Interviewer: The target is a DUF3795 domain-containing protein: MNKKSPIKPILIAYCGMNCAICFGYLRKKNKCPGCRSRKNISKPNSCYKCKIVVCSKRNTNGYKFCFSCGRHCLRLKQLDKRYRTKYNMSMLENLADIKRLGIKKFVKNEIKRWTCKKCGGTICVHKKYCYSCGK

The starting nanobody, numbered sequentially, is: QVQLVESGGGLVRTGGSLRLSCAASGSTFYPYRMKWYRQAPGLQREWIATIYIDGSTEYASSVEGRFTGSRENEETVYLYLNNLEPEDTAVYYCEVRLGGPYPRYWGQGTQVTVSS

Folding the sequences together gives this model.
Amino acid sequence: MNKKSPIKPILIAYCGMNCAICFGYLRKKNKCPGCRSRKNISKPNSCYKCKIVVCSKRNTNGYKFCFSCGRHCLRLKQLDKRYRTKYNMSMLENLADIKRLGIKKFVKNEIKRWTCKKCGGTICVHKKYCYSCGK
Amino acid sequence: QVQLVESGGGLVRTGGSLRLSCAASGSTFYPYRMKWYRQAPGLQREWIATIYIDGSTEYASSVEGRFTGSRENEETVYLYLNNLEPEDTAVYYCEVRLGGPYPRYWGQGTQVTVSS
Repeated sequence: MNKKSPIKPILIAYCGMNCAICFGYLRKKNKCPGCRSRKNISKPNSCYKCKIVVCSKRNTNGYKFCFSCGRHCLRLKQLDKRYRTKYNMSMLENLADIKRLGIKKFVKNEIKRWTCKKCGGTICVHKKYCYSCGK
Repeated sequence: QVQLVESGGGLVRTGGSLRLSCAASGSTFYPYRMKWYRQAPGLQREWIATIYIDGSTEYASSVEGRFTGSRENEETVYLYLNNLEPEDTAVYYCEVRLGGPYPRYWGQGTQVTVSS
């Protein structure tokens, strides 16, 4: 019985963000479909026009993750800094882990990382407690 | 709150071995990643090993081949220190990163002293 975790490879964004732990994805209504979805409905405005999602170099070369680009663009650095400082989560760290471990092993680790030990719910990166049990 | 307890330090001769342990407790969230650092007198704290929750490991080049990390369970890891040299003398610290948006937590450290 492991159908409860929403964390899947398709929800790991090009930049290393885990969309499955984002409030926009976890909320009950108007759920964001994830950064890799071509459906823009319910994406926040800043995500709809994200320079990484629309990046021509990444799209033309078919890169599945930004670590294949060979450099860290300003948008990626800004996202990483914001998440590291506000949410103790790093896009650059995730990208390095994906490159070293591969996406399947990375996702298994992400499920453990973002599953509440007490109730089994998925922890939202934007909250300071488990969204499901309030702890 | 989260508590980290390192143990296993001591005095050994050059070429000797020790096993350090780090146990985490008091958290609603899994210790997703546990790391070992060391700090020699007068120097900056140096990363030496990472042990992931699935048991995979990563080492600094200065210790690769001599030190081996392993996990006993989701909350306890070991660091085996082999072929110790006087330059390995340091306080060894465990650092844990929990799931969720929590800061990193540090233990109090355990002293390793390698005599020449």

Designer: Every structure and binding outcome here is a computational prediction, not a measurement.

Interviewer: The first step edits the binder with Y32W in CDR1 and D54A in CDR2. The starting design has no reliable pose, so the old contacts are unknown. What happens to affinity?

Designer: Predicted affinity rises greatly, and this becomes the incumbent, the design we build on. W32 rests against target R113, while A54 touches target K108 and N109 and hydrogen-bonds to N109 through its backbone. A broad indole plausibly suits arginine, and alanine may fit close against the helix, but neither edit can be credited separately.

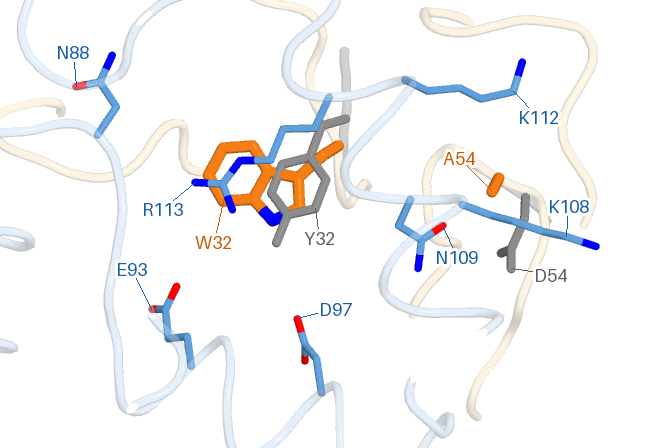
Y32W and D54A near target K108, N109 and R113, with old side chains gray, new ones orange and target residues blue. Each close-up shows one of several predicted models, with close polar atoms joined by dashes; the text goes by what most predictions agree on, which may be fewer bonds.

Interviewer: Would W32Q, replacing the ring on target R113, bind weaker than the incumbent, or stronger?

Designer: Weaker, the prediction says. Q32 still touches R113 and hydrogen-bonds to target D97, but binder Y52 loses its own bond to D97. A slim amide seems a poor substitute for the indole's surface.

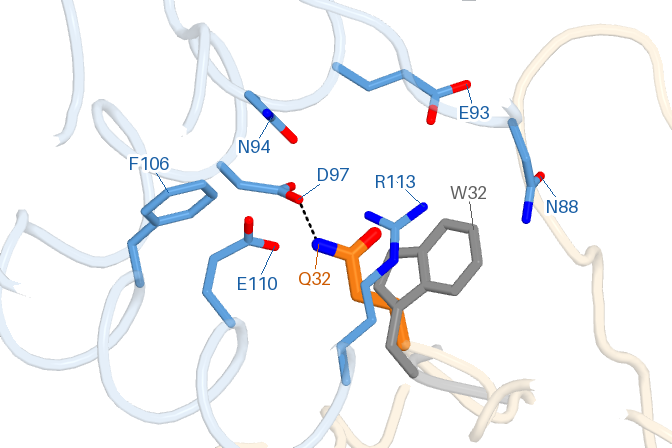
W32Q beside target E93, D97 and R113.

Interviewer: Next, W32F changes that same ring, and G99S changes a CDR3 glycine grazing target N88. Does this retain, exceed or fall short of the incumbent's binding?

Designer: It is predicted to fall short. F32 touches target D97, L101, F106, N109 and R113, and S99 meets target N88 and hydrogen-bonds to E93. However, binder R33 loses its salt bridge to E93, and binder Y52 its bond to D97. Those losses may outweigh the added packing.

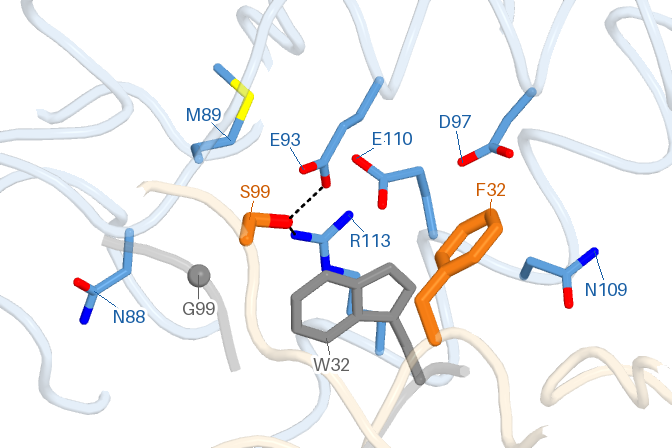
W32F and G99S among target N88, E93, D97 and R113.

Interviewer: In CDR1, Y30 lies against target K117, while binder A54 meets target K108 and N109. After Y30P and A54P, does the binder attach better?

Designer: No, far less well in the prediction, with no dependable pose. Proline restricts the backbone and lacks an amide hydrogen, so it could distort either loop or break the bond to N109.

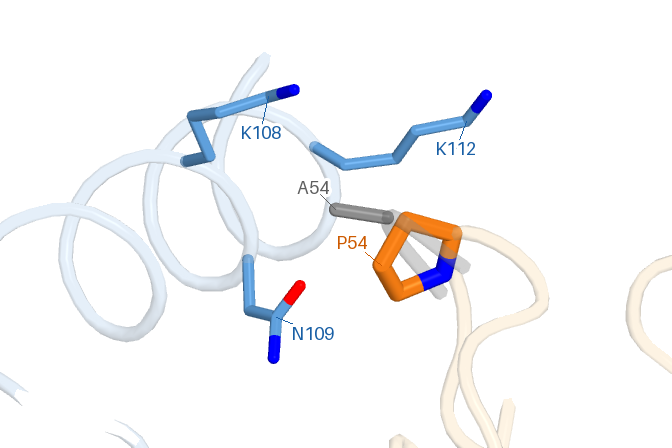
A54P beside target K108, N109 and K112.

Interviewer: S27 in CDR1 hydrogen-bonds through its backbone to target K117. What does S27A do to affinity?

Designer: It leaves predicted affinity about the same, so the incumbent stays. A27 makes the same bond, which suggests the serine hydroxyl contributes little.

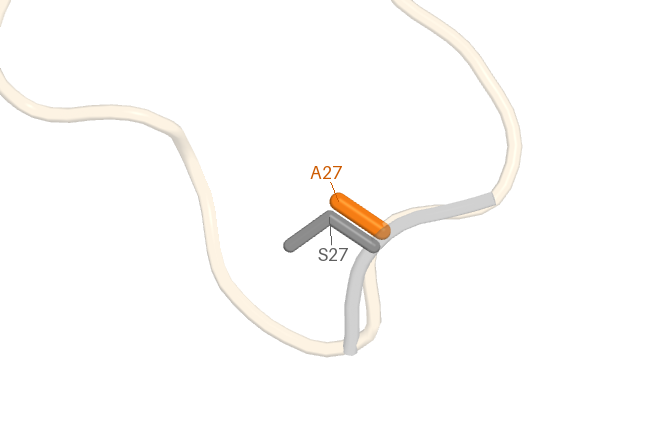
S27A, with no target residue near enough to draw.

Interviewer: F29 in CDR1 sits on target I123, and G55 in CDR2 brushes target N109. Would F29W with G55H bind weaker or stronger?

Designer: Much weaker, as modelled. W29 reaches target C116, I123 and K135, while H55 finds no lasting partner. The binder shifts, losing the bonds from S27 to target K117 and from Y52 to target D97. Extra bulk at either site may displace it.

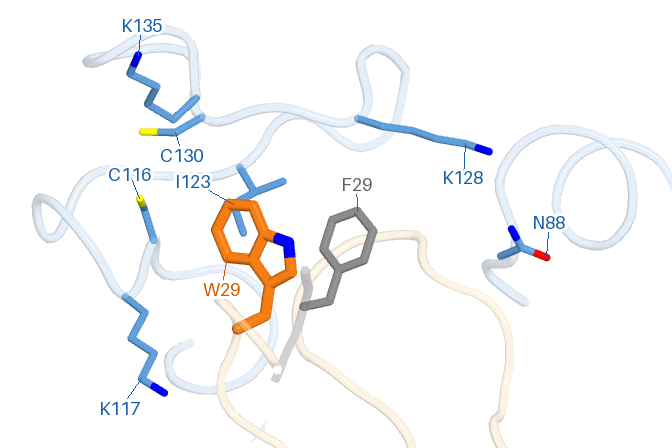
F29W near target C116, I123 and K135.

Interviewer: Now take F29I with G99S, changing the residues at target I123 and N88. Is the incumbent's binding retained, exceeded or reduced?

Designer: Roughly retained, by prediction, and the edits are not kept. I29 only skims target K117, but the S99 backbone bonds to target R113, and binder R97 gains a salt bridge to target E93. Gains in CDR3 may offset the lost ring.

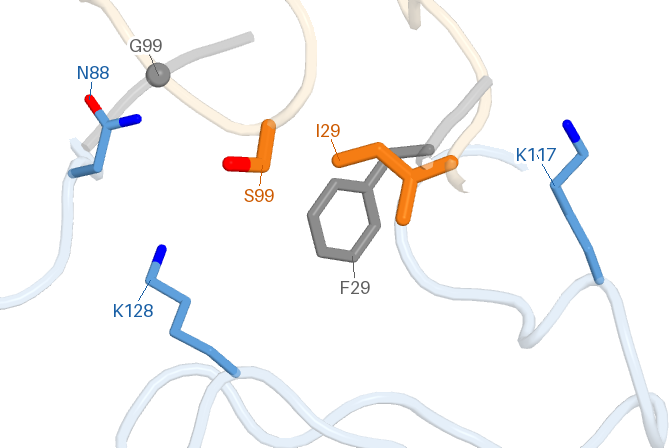
F29I and G99S near target N88, K117 and K128, with the old binder overlaid on the new pose.

Interviewer: Y52 in CDR2 hydrogen-bonds to target D97 and R100 and lies against D97, L101 and N109. Does the binder attach better after Y52I?

Designer: No, it is expected to attach less well. I52 holds no steady contact, and the pose moves. Isoleucine probably lacks the reach for this helical patch, and its side chain cannot hydrogen-bond.

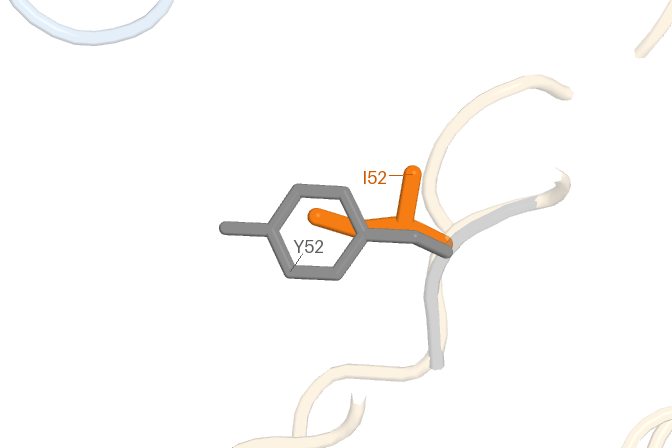
Y52I, with the old binder overlaid on the new pose and no target residue near enough to draw.

Interviewer: What does Y52W, at that same patch, do to affinity?

Designer: It raises predicted affinity, giving a new incumbent. W52 keeps a hydrogen bond to target D97 and covers D97, R100, L101 and N109. Binder W32 also bonds to D97, and binder R97 takes over from R33 in the salt bridge to target E93. Tryptophan, like tyrosine, combines a ring with a hydrogen-bond donor, and its larger face probably fits better.

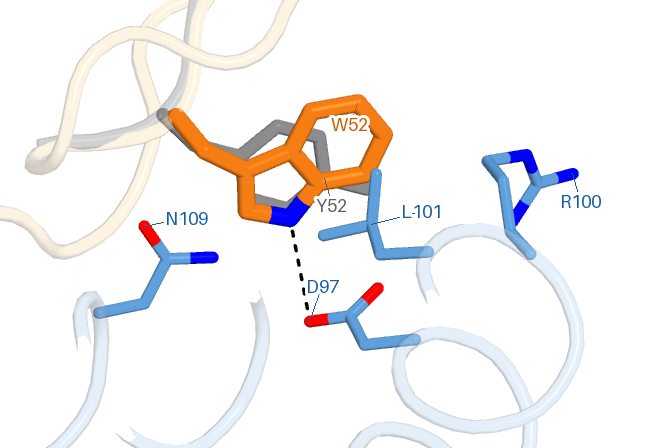
Y52W among target D97, R100, L101 and N109.

Interviewer: T28 in CDR1 grazes target K117, and I53 in CDR2 leans on target N109 and K112. Would T28Q with I53T bind weaker or stronger?

Designer: Far weaker, the prediction says. Q28 hydrogen-bonds with the backbone of target K117 and K135, but T53 keeps only K112. The pose shifts, and binder W32 loses its bond to target D97. Reduced hydrophobic bulk at 53 could be responsible, though the pair leaves that open.

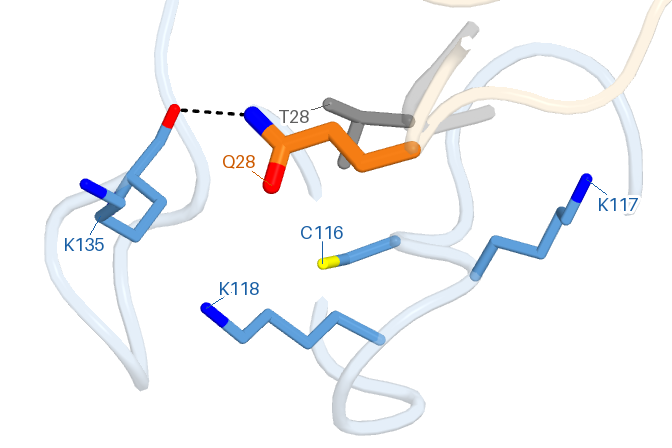
T28Q near target K117 and K135, with the old binder overlaid on the new pose.

Interviewer: S27R and I53L change the residue bonded to target K117 and the one on target N109 and K112. Does binding match, exceed or fall short of the incumbent's?

Designer: It is predicted to fall far short, with no trustworthy pose to explain why. Arginine may be repelled by this lysine-rich surface, or leucine's different branching may fit poorly.

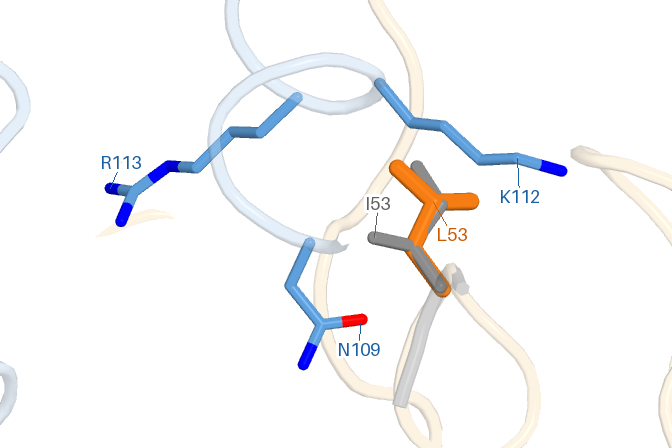
I53L beside target N109, K112 and R113.

Interviewer: Y30G removes the ring lying on target K117. Does the binder attach better?

Designer: No, its computed attachment is far poorer. G30 hardly reaches K117. Binder W32 loses its bond to target D97, and framework E74 its salt bridge to target K112, although binder R33 regains target E93. The tyrosine likely supplies packing along the lysine, and glycine may also loosen the loop.

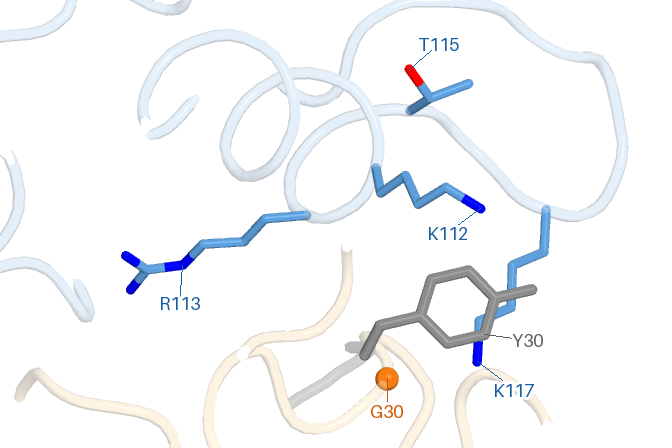
Y30G near target K112, T115 and K117.

Interviewer: E58 in CDR2 touches target R100 and forms a salt bridge with it, while P103 in CDR3 has no stable contact. What do E58V and P103G do to affinity?

Designer: They raise predicted affinity, and both enter the incumbent. V58 still rests on R100, and G103 brushes target N88. The pose shifts: binder T28 pairs backbones with target K117, and binder Y30 adds target K112 and T115, while some contacts go, including W32's bond to target D97. The salt bridge appears dispensable, and either edit might let the binder resettle.

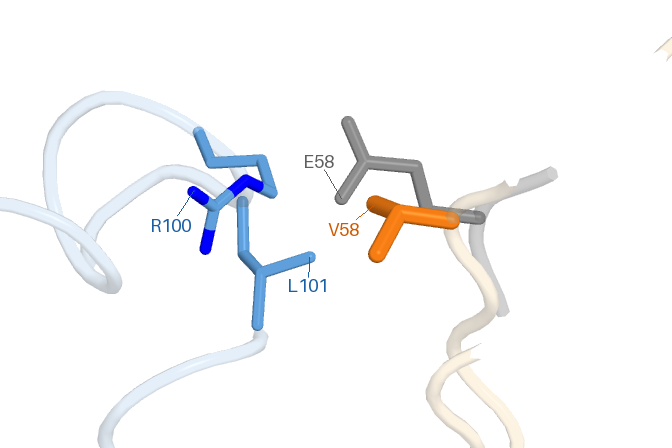
E58V beside target R100 and L101.

Interviewer: Binder W32 lies on target R113, and binder A54 touches target K108 and bonds to N109. Would W32D with A54W bind weaker or stronger?

Designer: Far weaker, as predicted, and no reliable pose emerges. Aspartate gives up the aromatic surface, while tryptophan may crowd the helix where alanine fits. Either could suffice.

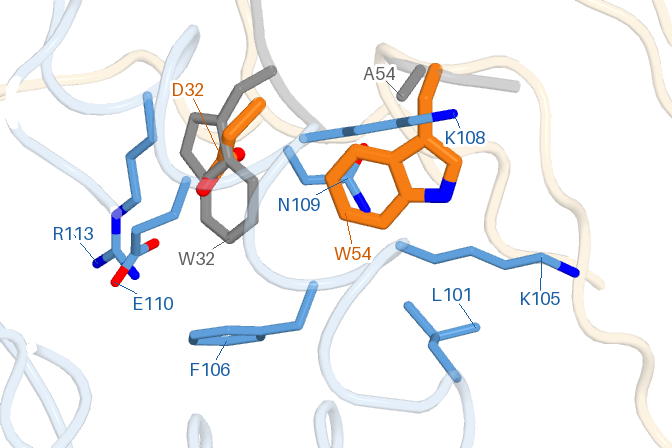
W32D and A54W near target K108, N109 and R113, with the variant overlaid on the earlier pose.

Interviewer: R33 in CDR1 forms a salt bridge with target E93, and binder I53 contacts target K112. With R33N and I53D, does binding hold, improve or fall short?

Designer: It falls far short in the prediction, again without a credible pose. Asparagine cannot keep the salt bridge, and aspartate may be a poor partner for the hydrocarbon stem of K112 despite the opposite charge.

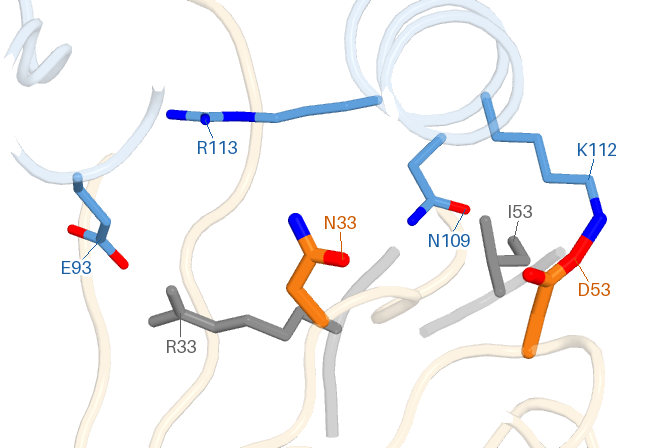
R33N and I53D near target E93, N109 and K112.

Interviewer: Which design is best overall?

Designer: The one carrying Y32W, Y52W, D54A, E58V and P103G. It is predicted to bind far better than the start, with a confidently modelled interface: QVQLVESGGGLVRTGGSLRLSCAASGSTFYPWRMKWYRQAPGLQREWIATIWIAGSTVYASSVEGRFTGSRENEETVYLYLNNLEPEDTAVYYCEVRLGGPYGRYWGQGTQVTVSS

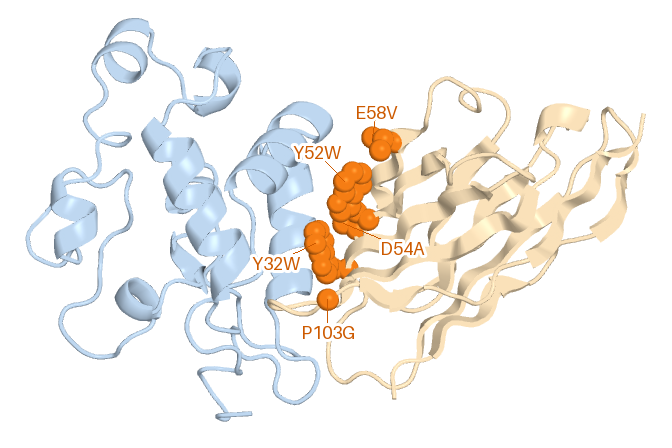
The final complex, with the target pale blue, the binder pale orange and side chains that differ from the start as orange spheres.

Interviewer: What does this target want from a binder?

Designer: The predictions favor aromatic side chains at three binder positions: Y30 against target K112, T115 and K117, W32 against R113, and W52 against D97, L101 and N109. They also favor small A54 by target N109, hydrophobic I53 on target K112, and V58 together with G103, though that evidence comes from paired edits.

Charges complete the modelled interface, with binder R33 and R97 meeting target E93, and framework E74 and E75 meeting target K112 and K117. The CDR1 backbone bonds to target K117, and the CDR3 backbone to target N88 and R113.

The predictions argue against removing the rings at binder 30, 32 or 52. Less certainly, they discourage proline at 30 or 54, extra bulk at 29, 54 or 55, and replacing I53. New contacts at an edited site are no guarantee of improvement, so check what the rest of the interface gives up.